# Fitting an antibody to a WXG100 protein

The target is a WXG100 family type VII secretion target from Verrucomicrobiota, or possibly one domain of it. The site is a helical surface that mixes charged, polar and nonpolar side chains.

Target sequence: MSLAGQRSRIVGLTRELASHWERTRESWRDAQAQEFERKYLEEIHSGVSAAIAAMDQIDKQISKLRNDCG

Starting antibody Fv: VH: EVQLQESGPSLVKPSQTLSLTCSVTGDSITSGYWNWIRKFPGNKLEYMGYINYRGGTAYNPSLESRISITRDTSKNQYYLQLNSVTTEDTATYFCARLPPFSPTMYWGQGTTLTVSS VL: QAVVTQESALTTSPGETVTLTCRSSTGTVASKYFANWVQEKPDHLFTGLIGGDGIREPGVPARFSGSLIGDKAALTITGAQTEDEAIYFCALERFGRFVFGGGTKLTVL

A model of the two together, with the target as the first chain:
Amino acid sequence: MSLAGQRSRIVGLTRELASHWERTRESWRDAQAQEFERKYLEEIHSGVSAAIAAMDQIDKQISKLRNDCG
Amino acid sequence: EVQLQESGPSLVKPSQTLSLTCSVTGDSITSGYWNWIRKFPGNKLEYMGYINYRGGTAYNPSLESRISITRDTSKNQYYLQLNSVTTEDTATYFCARLPPFSPTMYWGQGTTLTVSS
Amino acid sequence: QAVVTQESALTTSPGETVTLTCRSSTGTVASKYFANWVQEKPDHLFTGLIGGDGIREPGVPARFSGSLIGDKAALTITGAQTEDEAIYFCALERFGRFVFGGGTKLTVL
């Protein structure tokens, strides 16, 4: 399985998490809900975004090595 | 393959409510996220909001006081209402299937709506 | 609340490599957003190019690639063609919500 396939999977899971959170927010909107979103959910998205960038960089280096060695 | 088609009036008077329909074929609107986007004269795009597979909605904060997105699952259609329109709401309106639940974007062909007396 | 900034216009020639950029007022794109790229051709023909996972959408020519470079997202067209003349929007995605950039008008002469 390529790093591109792994990027798609983790992006998909993050989007599912976002959809579940939207459902929860319909009934949980107090200061604790806002803190949970800010402290945990937004940090998860940021972590995934950083991982996507790293995987993209690794894929580009692997592709360069394959072309150079080809 | 998913197809989306916008329909509705091309002209609305100021202070009235803009109402548009998106008809979806090739997938059920109970599966995915279904969006409204508009393009102003001058080519600026504005994301308006979505309705998701469970009927949950989220809106652009700048529109939140005026916007409503609803659906009819038996017709496989979703709808845009924008209240109290002004000439600044003149735009081409697009329905689209975007993430989450779709890595591939599907856009309607757009419908131009003019707000004028 | 984020403002997403793109070059307003770029000019290139057939066969040249051109890079369009996209940045956010709220920080580094790579650490906050999934970056999506969309092409608009006349008459309101919108086509997704690069998804939030950095992968080309089906049917998109291989000359299009997306990357995340420092504080911005980039769309690179390697060997531009006259049919690539279009408006290119970056769409930054965070937690199910999208903010579009102002679009870059690419002219190919």
């Amino acid at each position: 399985m390529s790093l591109a396939g792994q990027r798609s999977r983790i992006v998909g899971l993050t989007r599912e998490l976002a959809s579940h959170w939207e459902r929860t927010r319909e009934s949980w909107r107090d200061a604790q809900a806002q803190e949970f979103e800010r402290k945990y959910l937004e940090e998860i998205h940021s972590g995934v975004s950083a991982a996507i960038a790293a995987m993209d960089q690794i894929d580009k280096q692997i592709s360069k090595l394959r072309n150079d060695c080809g | 393959e998913v197809q989306l088609q916008e329909s509705g009036p091309s002209l609305v008077k100021p202070s009235q409510t803009l109402s548009l329909t998106c008809s979806v074929t090739g997938d059920s609107i109970t599966s995915g996220y279904w969006n409204w986007i508009r393009k102003f004269p001058g080519n600026k795009l504005e994301y308006m909001g979505y309705i998701n597979y469970r009927g949950g909605t989220a809106y652009n904060p700048s529109l939140e006081s005026r916007i409503s997105i609803t659906r009819d699952t038996s017709k496989n259609q979703y709808y845009l209402q924008l209240n109290s329109v002004t000439t600044e709401d003149t735009a081409t309106y697009f329905c689209a299937r975007l993430p989450p639940f779709s890595p591939t974007m599907y856009w309607g062909q757009g419908t131009t709506l003019t707000v004028s007396s | 609340q984020a403002v997403v900034t793109q070059e307003s216009a770029l000019t290139t020639s057939p066969g040249e490599t051109v890079t369009l950029t996209c940045r956010s007022s709220t920080g580094t794109v790579a650490s906050k957003y999934f970056a999506n790229w969309v092409q608009e051709k006349p008459d309101h023909l919108f086509t997704g190019l690069i998804g939030g996972d950095g992968i080309r959408e089906p049917g998109v020519p291989a000359r299009f690639s997306g990357s995340l470079i420092g504080d911005k997202a980039a769309l690179t067209i390697t060997g531009a063609q006259t049919e690539d003349e279009a408006i290119y929007f970056c769409a930054l995605e965070r937690f199910g919500r999208f903010v579009f950039g102002g679009g870059t008008k690419l002219t190919v002469l």

H: marks the antibody's heavy chain and L: its light chain, while residues without a prefix belong to the target. Numbering is sequential along each chain. All structures and effects on binding are computed, and none has been tested by experiment.

## 1. L:Tyr33 to Asn

In CDR-L1, L:Tyr33 hydrogen bonds to target Ser49 through its backbone. What happens when Asn replaces it?

Prediction: Affinity is expected to fall, so the starting design remains the current lead. The variant has no reliable modeled placement, suggesting that the ring helps shape the loop.

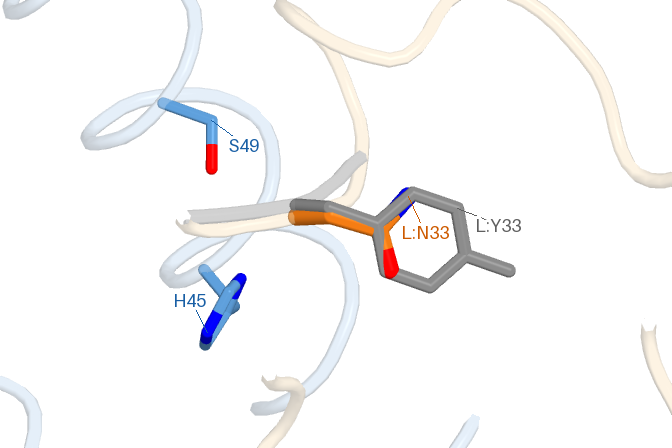
L:Tyr33 to Asn, with the old side chain gray, the new one orange, and target His45 and Ser49 blue. In every panel, a dashed line is a polar contact in that particular model; only those that persist from model to model count as bonds in the text.

## 2. L:Ile55 to Asn

L:Ile55 in CDR-L2 rests against target Ala4. How does polar Asn fare here?

Prediction: The replacement is expected to enhance affinity and is carried forward. Asn hydrogen bonds to Arg7 and the backbone of Ala4. Heavy-chain contacts also shift, with H:Tyr50 bonding to Glu22 and H:Arg54 pairing with Glu26. This spot may simply prefer a small polar residue, whatever the new bonds contribute.

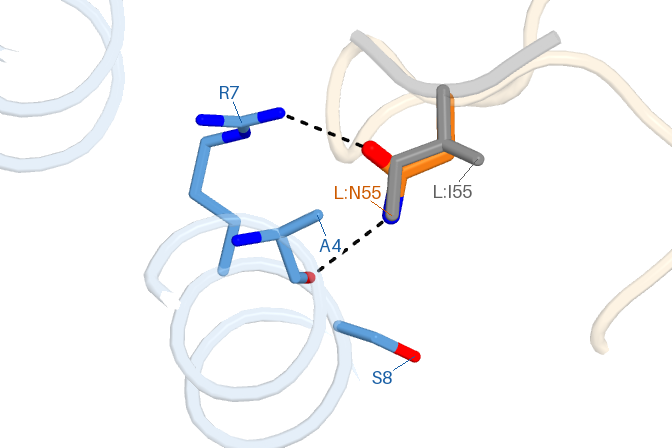
L:Ile55 to Asn, beside target Ala4, Arg7 and Ser8.

## 3. L:Asp53 to Glu

L:Asp53 in CDR-L2 lies against target Arg7, Ser8 and Val11, hydrogen bonding to Ser8 and, through its backbone, to Arg7. What does a longer acid do?

Prediction: Glu is expected to reduce affinity sharply and is dropped. No dependable binding arrangement emerges. Since the charge is unchanged, length is the likely problem.

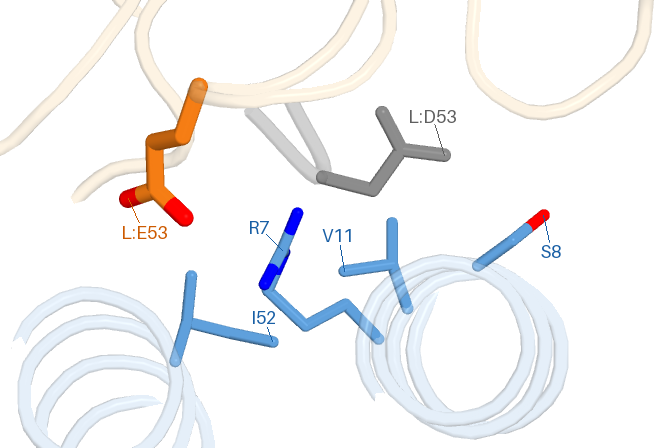
L:Asp53 to Glu, overlaid on the earlier pose, with target Arg7, Ser8 and Val11.

## 4. L:Phe34 to Tyr

L:Phe34 in CDR-L1 nestles among target Val11, Thr14, His45, Val48 and Ser49. What follows from adding a hydroxyl?

Prediction: A large loss of affinity is expected, and Phe stays. The complex cannot be modeled with confidence, perhaps because this snug, partly nonpolar patch offers the hydroxyl neither room nor a partner.

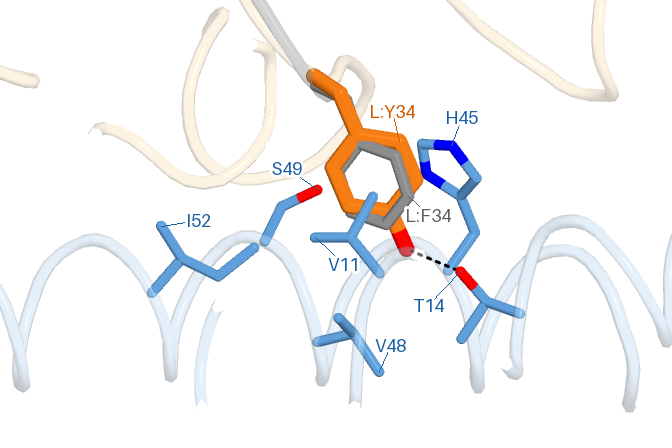
L:Phe34 to Tyr, among target Val11, Thr14, His45, Val48 and Ser49.

## 5. L:Asn55 to Ser

L:Asn55 hydrogen bonds to target Arg7 and the Ala4 backbone. How does the shorter Ser compare?

Prediction: Expected affinity is about the same, and the current lead keeps Asn. Ser makes no lasting target contact, and a salt bridge from L:Arg94 to Glu42 also disappears. The earlier gain may therefore owe more to removing Ile than to adding hydrogen bonds.

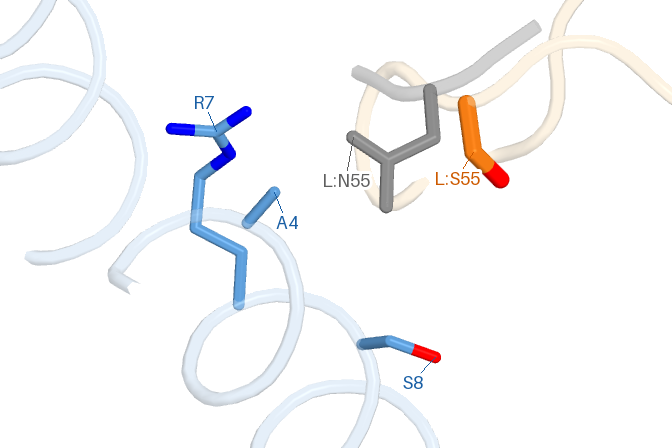
L:Asn55 to Ser, near target Ala4, Arg7 and Ser8.

## 6. H:Pro99 to Thr

H:Pro99 in CDR-H3 leans on target Arg15. What if Thr takes its place?

Prediction: Thr is expected to reduce affinity greatly, so Pro is retained. The antibody's placement becomes uncertain. Proline restricts the backbone and may hold this loop in a shape that suits Arg15.

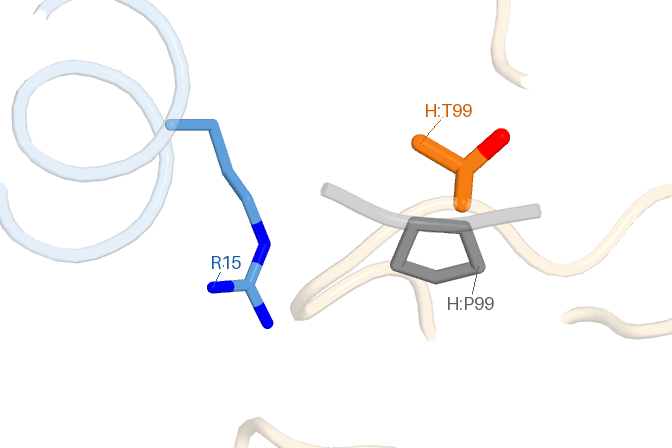
H:Pro99 to Thr, beside target Arg15.

## 7. L:Gly52 to Trp

L:Gly52 in CDR-L2 only grazes target Val11 and Arg15. What does a large aromatic side chain bring?

Prediction: Modeled affinity drops steeply, and Gly stays. The variant settles into no clear pose. There is probably too little space for Trp, or the loop needs a bend that glycine allows.

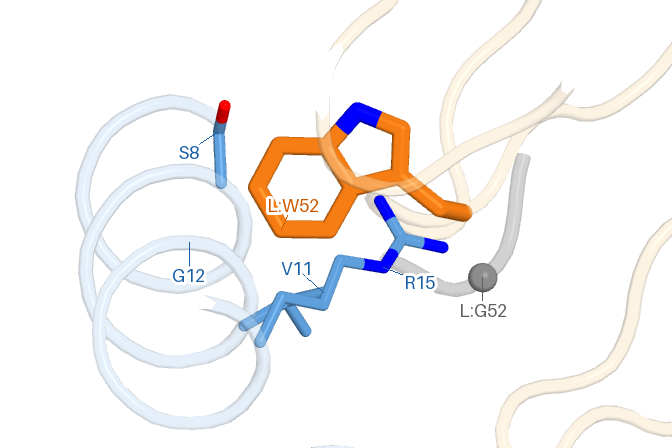
L:Gly52 to Trp, overlaid on the earlier pose, with target Ser8, Val11, Gly12 and Arg15.

## 8. L:Phe95 to Leu

L:Phe95 in CDR-L3 contacts target Leu17, Ala18, Trp21, Leu41 and His45, and its backbone bonds to His45. How does a smaller hydrophobic residue fare?

Prediction: Leu is expected to enhance affinity greatly, and this variant becomes the current lead. It keeps the backbone bond and sits against Glu37, Leu41, Glu42 and His45, where it may fit more easily than a rigid ring. Meanwhile H:Arg54 loses both its Glu26 salt bridge and its potentially repulsive approach to Arg23.

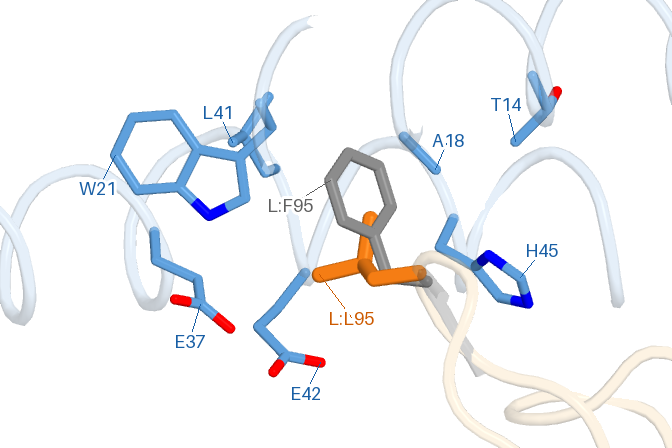
L:Phe95 to Leu, with target Ala18, Trp21, Glu37, Leu41, Glu42 and His45.

## 9. L:Gly96 to Leu

Next along CDR-L3, L:Gly96 just brushes target Ala18. What happens when it becomes Leu?

Prediction: Enhanced affinity is expected, and the replacement joins the current lead. Leu reaches Arg15, Ala18 and Ser19, probably filling space that glycine leaves empty. H:Tyr33 gains a hydrogen bond to Ser19, while H:Arg54 returns to the side of Arg23.

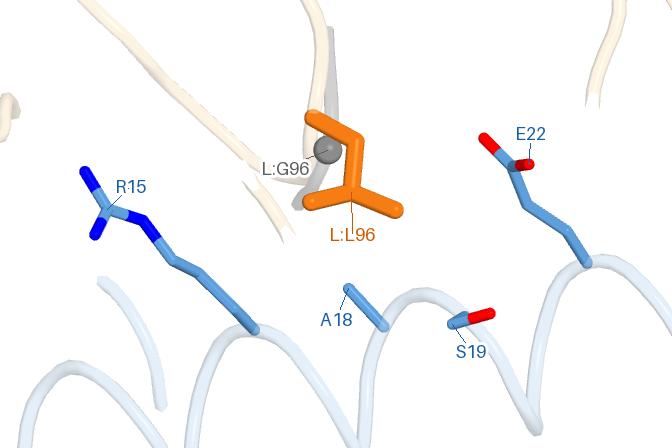
L:Gly96 to Leu, with target Arg15, Ala18, Ser19 and Glu22.

## 10. L:Lys32 to Arg

The backbone of L:Lys32 in CDR-L1 bonds to target Ser49. Does the choice of positive side chain matter?

Prediction: Affinity is expected to be essentially unchanged, and Lys stays. Arg makes the same backbone bond, which probably explains the tie.

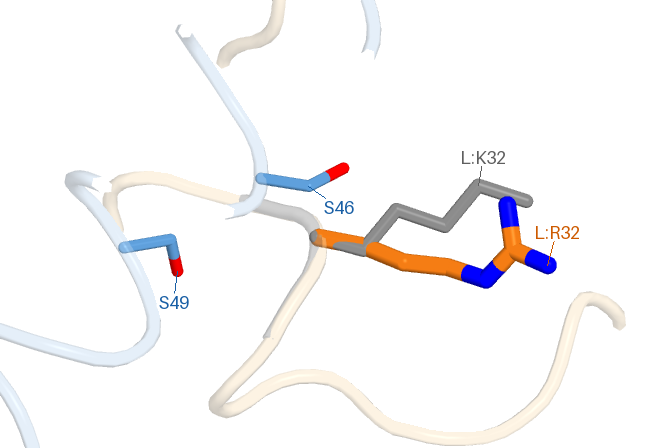
L:Lys32 to Arg, near target Ser46 and Ser49.

## 11. H:Gly55 to Arg

H:Gly55 in CDR-H2 has no persistent contact with the target. What does a long, charged side chain change?

Prediction: No appreciable shift in affinity is expected, so Gly remains. Arg finds no regular partner either, apparently lying too far from the target.

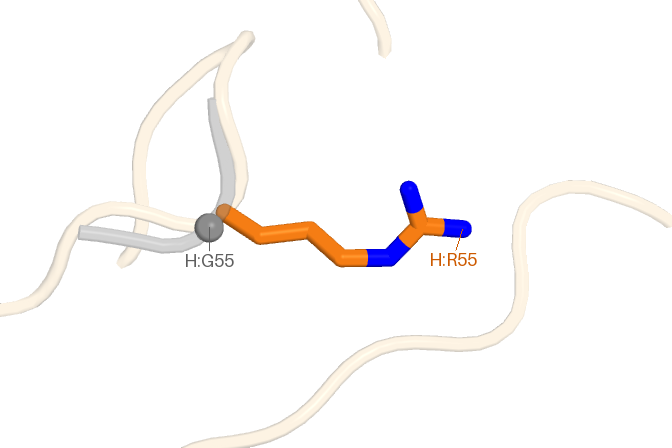
H:Gly55 to Arg, with no target residue near enough to show.

## 12. L:Leu96 to Pro

L:Leu96 covers target Arg15, Ala18 and Ser19. How does the more rigid Pro compare?

Prediction: Pro is expected to reduce affinity severely and is discarded. It only skims Glu22, while neighboring L:Leu95 trades Leu41 and Glu42 for Thr14 and Arg15. Proline seems both to remove useful packing and to distort the loop.

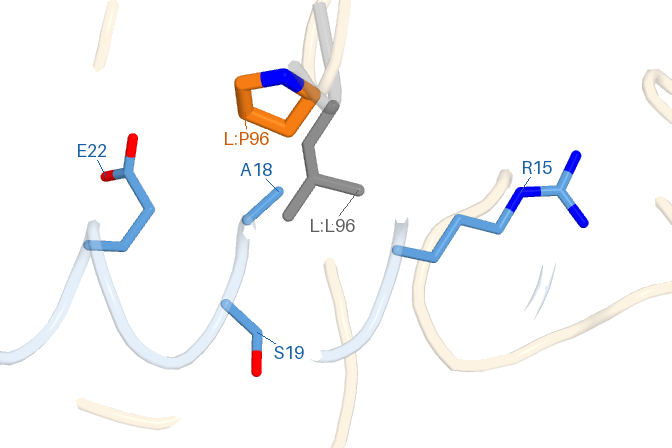
L:Leu96 to Pro, with target Arg15, Ala18, Ser19 and Glu22.

## 13. L:Glu93 to Arg

L:Glu93 in CDR-L3 forms a salt bridge with target Arg15, and its backbone bonds to His45. What does reversing the charge do?

Prediction: Expected affinity is far lower, and Glu is kept. No trustworthy pose results, plausibly because attraction to Arg15 turns into repulsion.

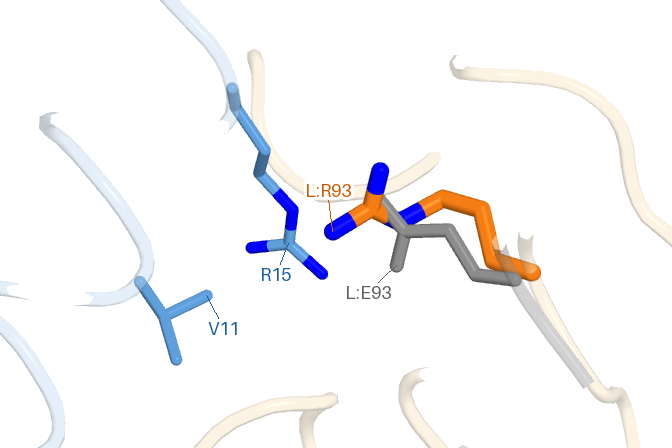
L:Glu93 to Arg, overlaid on the earlier pose, with target Val11 and Arg15.

## 14. L:Arg94 to Asn

L:Arg94 in CDR-L3 lies along target Glu42 and His45, forms a salt bridge with Glu42, and hydrogen bonds to Ser46 and the Glu42 backbone. What happens with short, neutral Asn?

Prediction: The replacement is expected to reduce affinity, so Arg stays. Of those contacts, Asn keeps only the packing against His45, and L:Leu95 loses its own packing there. Asn may offer too little nonpolar surface to cover this stretch of helix.

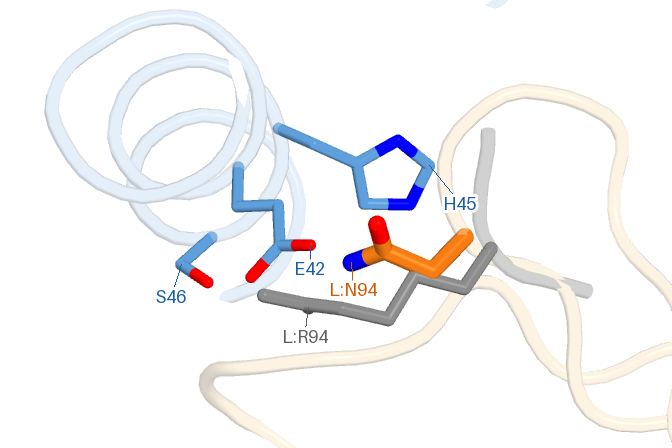
L:Arg94 to Asn, beside target Glu42, His45 and Ser46.

## 15. L:Asp53 to Tyr

L:Asp53 still engages target Arg7, Ser8 and Val11. How does an aromatic ring fare in its place?

Prediction: A large reduction in affinity is expected, and Asp remains. Tyr rests on Ile52 instead, and L:Asn55 loses its bonds to Ala4 and Arg7. The ring probably cannot fit where Asp sits, and a new bond from L:Asn36 to Arg15 does not compensate.

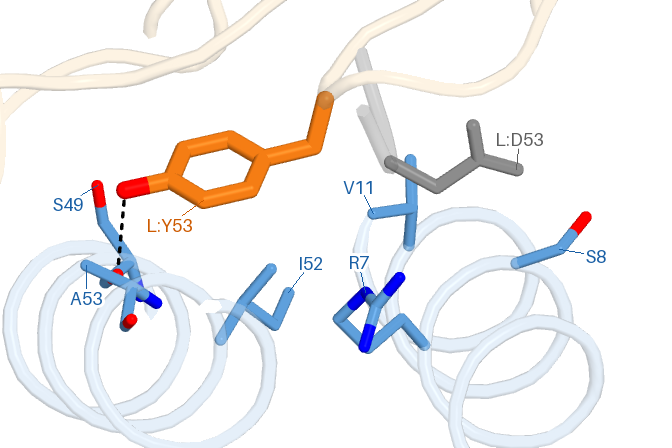
L:Asp53 to Tyr, with target Arg7, Ser8, Val11 and Ile52.

## 16. H:Pro99 to Leu

H:Pro99 sits against target Arg15. What does another nonpolar residue do there?

Prediction: Leu is expected to reduce affinity and is not adopted. It still touches Arg15, though H:Tyr33 stops packing against Ser19. The contacts explain little, so the loss of proline's backbone restraint is again a possible cause.

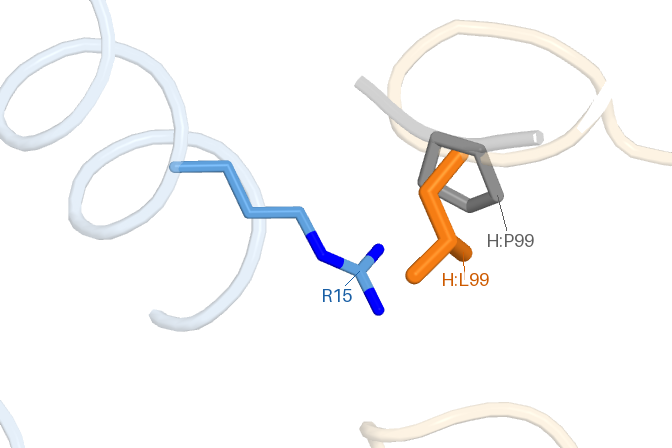
H:Pro99 to Leu, beside target Arg15.

## 17. L:Arg94 to Leu

L:Arg94 combines packing against target Glu42 and His45 with polar bonds to Glu42 and Ser46. What if its side chain is purely nonpolar?

Prediction: Modeled affinity holds about level, and the current lead keeps Arg. Leu gives up the polar bonds but still lies against Glu42 and His45, while L:Asn36 gains a bond to Arg15. Set beside the Asn variant, this suggests that packing matters more here than charge.

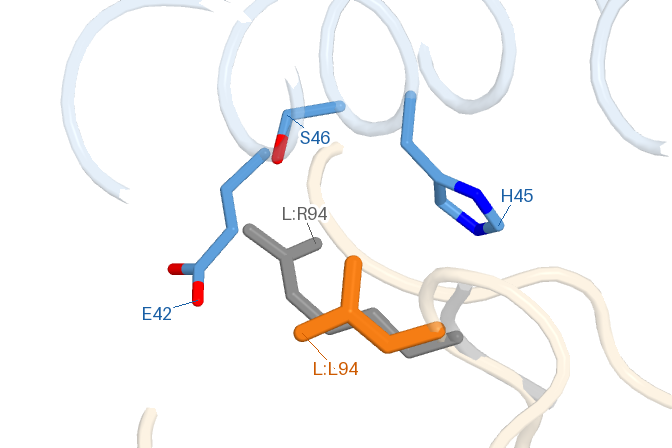
L:Arg94 to Leu, beside target Glu42, His45 and Ser46.

## 18. L:Asp53 to Ser

L:Asp53 bonds to target Arg7 and Ser8 and touches Val11. How does small, uncharged Ser compare?

Prediction: Reduced affinity is expected, so Asp is retained. Ser makes only glancing contact with Ile52, and L:Asn55 again lets go of Ala4 and Arg7. Asp's particular size and polarity appear to position this loop.

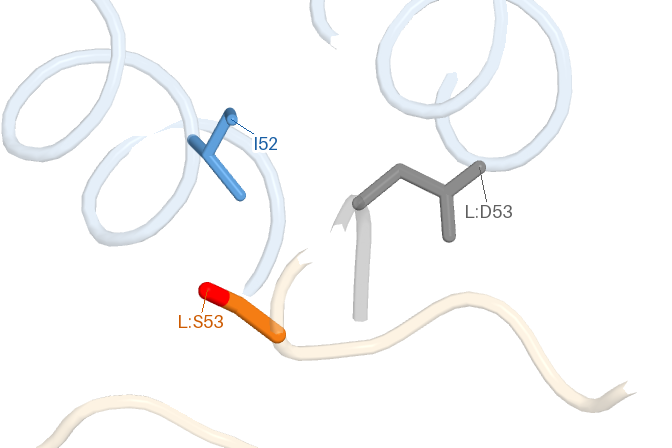
L:Asp53 to Ser, with the earlier binder overlaid on the new pose, near target Ile52.

## What this target wants from a binder

The best design overall carries L:Ile55 to Asn, L:Phe95 to Leu and L:Gly96 to Leu, and its predicted affinity is far higher than that of the starting antibody.

Final antibody Fv: VH: EVQLQESGPSLVKPSQTLSLTCSVTGDSITSGYWNWIRKFPGNKLEYMGYINYRGGTAYNPSLESRISITRDTSKNQYYLQLNSVTTEDTATYFCARLPPFSPTMYWGQGTTLTVSS VL: QAVVTQESALTTSPGETVTLTCRSSTGTVASKYFANWVQEKPDHLFTGLIGGDGNREPGVPARFSGSLIGDKAALTITGAQTEDEAIYFCALERLLRFVFGGGTKLTVL

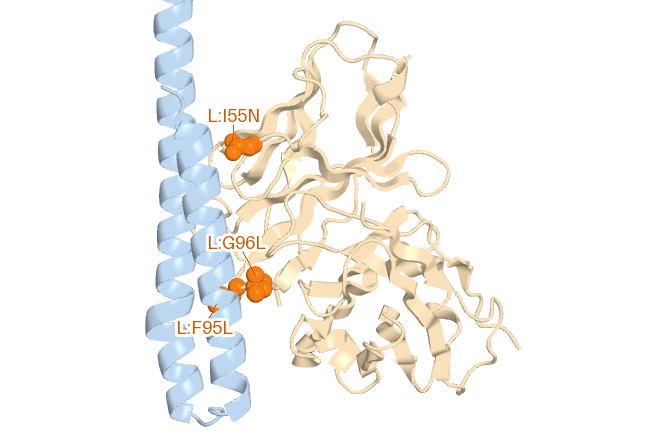
The final complex, with the target pale blue, the binder pale orange and the changed side chains as orange spheres.

The light chain carries most of this confidently modeled interface. The predictions favor L:Phe34 in the patch around target Val11 and Val48, the short acid L:Asp53 beside Arg7 and Ser8, and acidic L:Glu93 and rigid H:Pro99 against Arg15. They also favor medium-sized aliphatic side chains in CDR-L3, with L:Leu95 against Leu41 and His45, and L:Leu96 over Arg15, Ala18 and Ser19.

Other positions allow a choice in the models. L:55 takes a small polar residue, Asn or Ser, and L:94 takes Arg or Leu, both able to lie along Glu42 and His45. Arg at L:32 or H:55 makes little difference.

The predictions argue against Trp in place of L:Gly52, a hydroxyl on L:Phe34, Arg at L:93, Pro at L:96, Asn at L:33 or L:94, and every replacement tried for L:Asp53 and H:Pro99.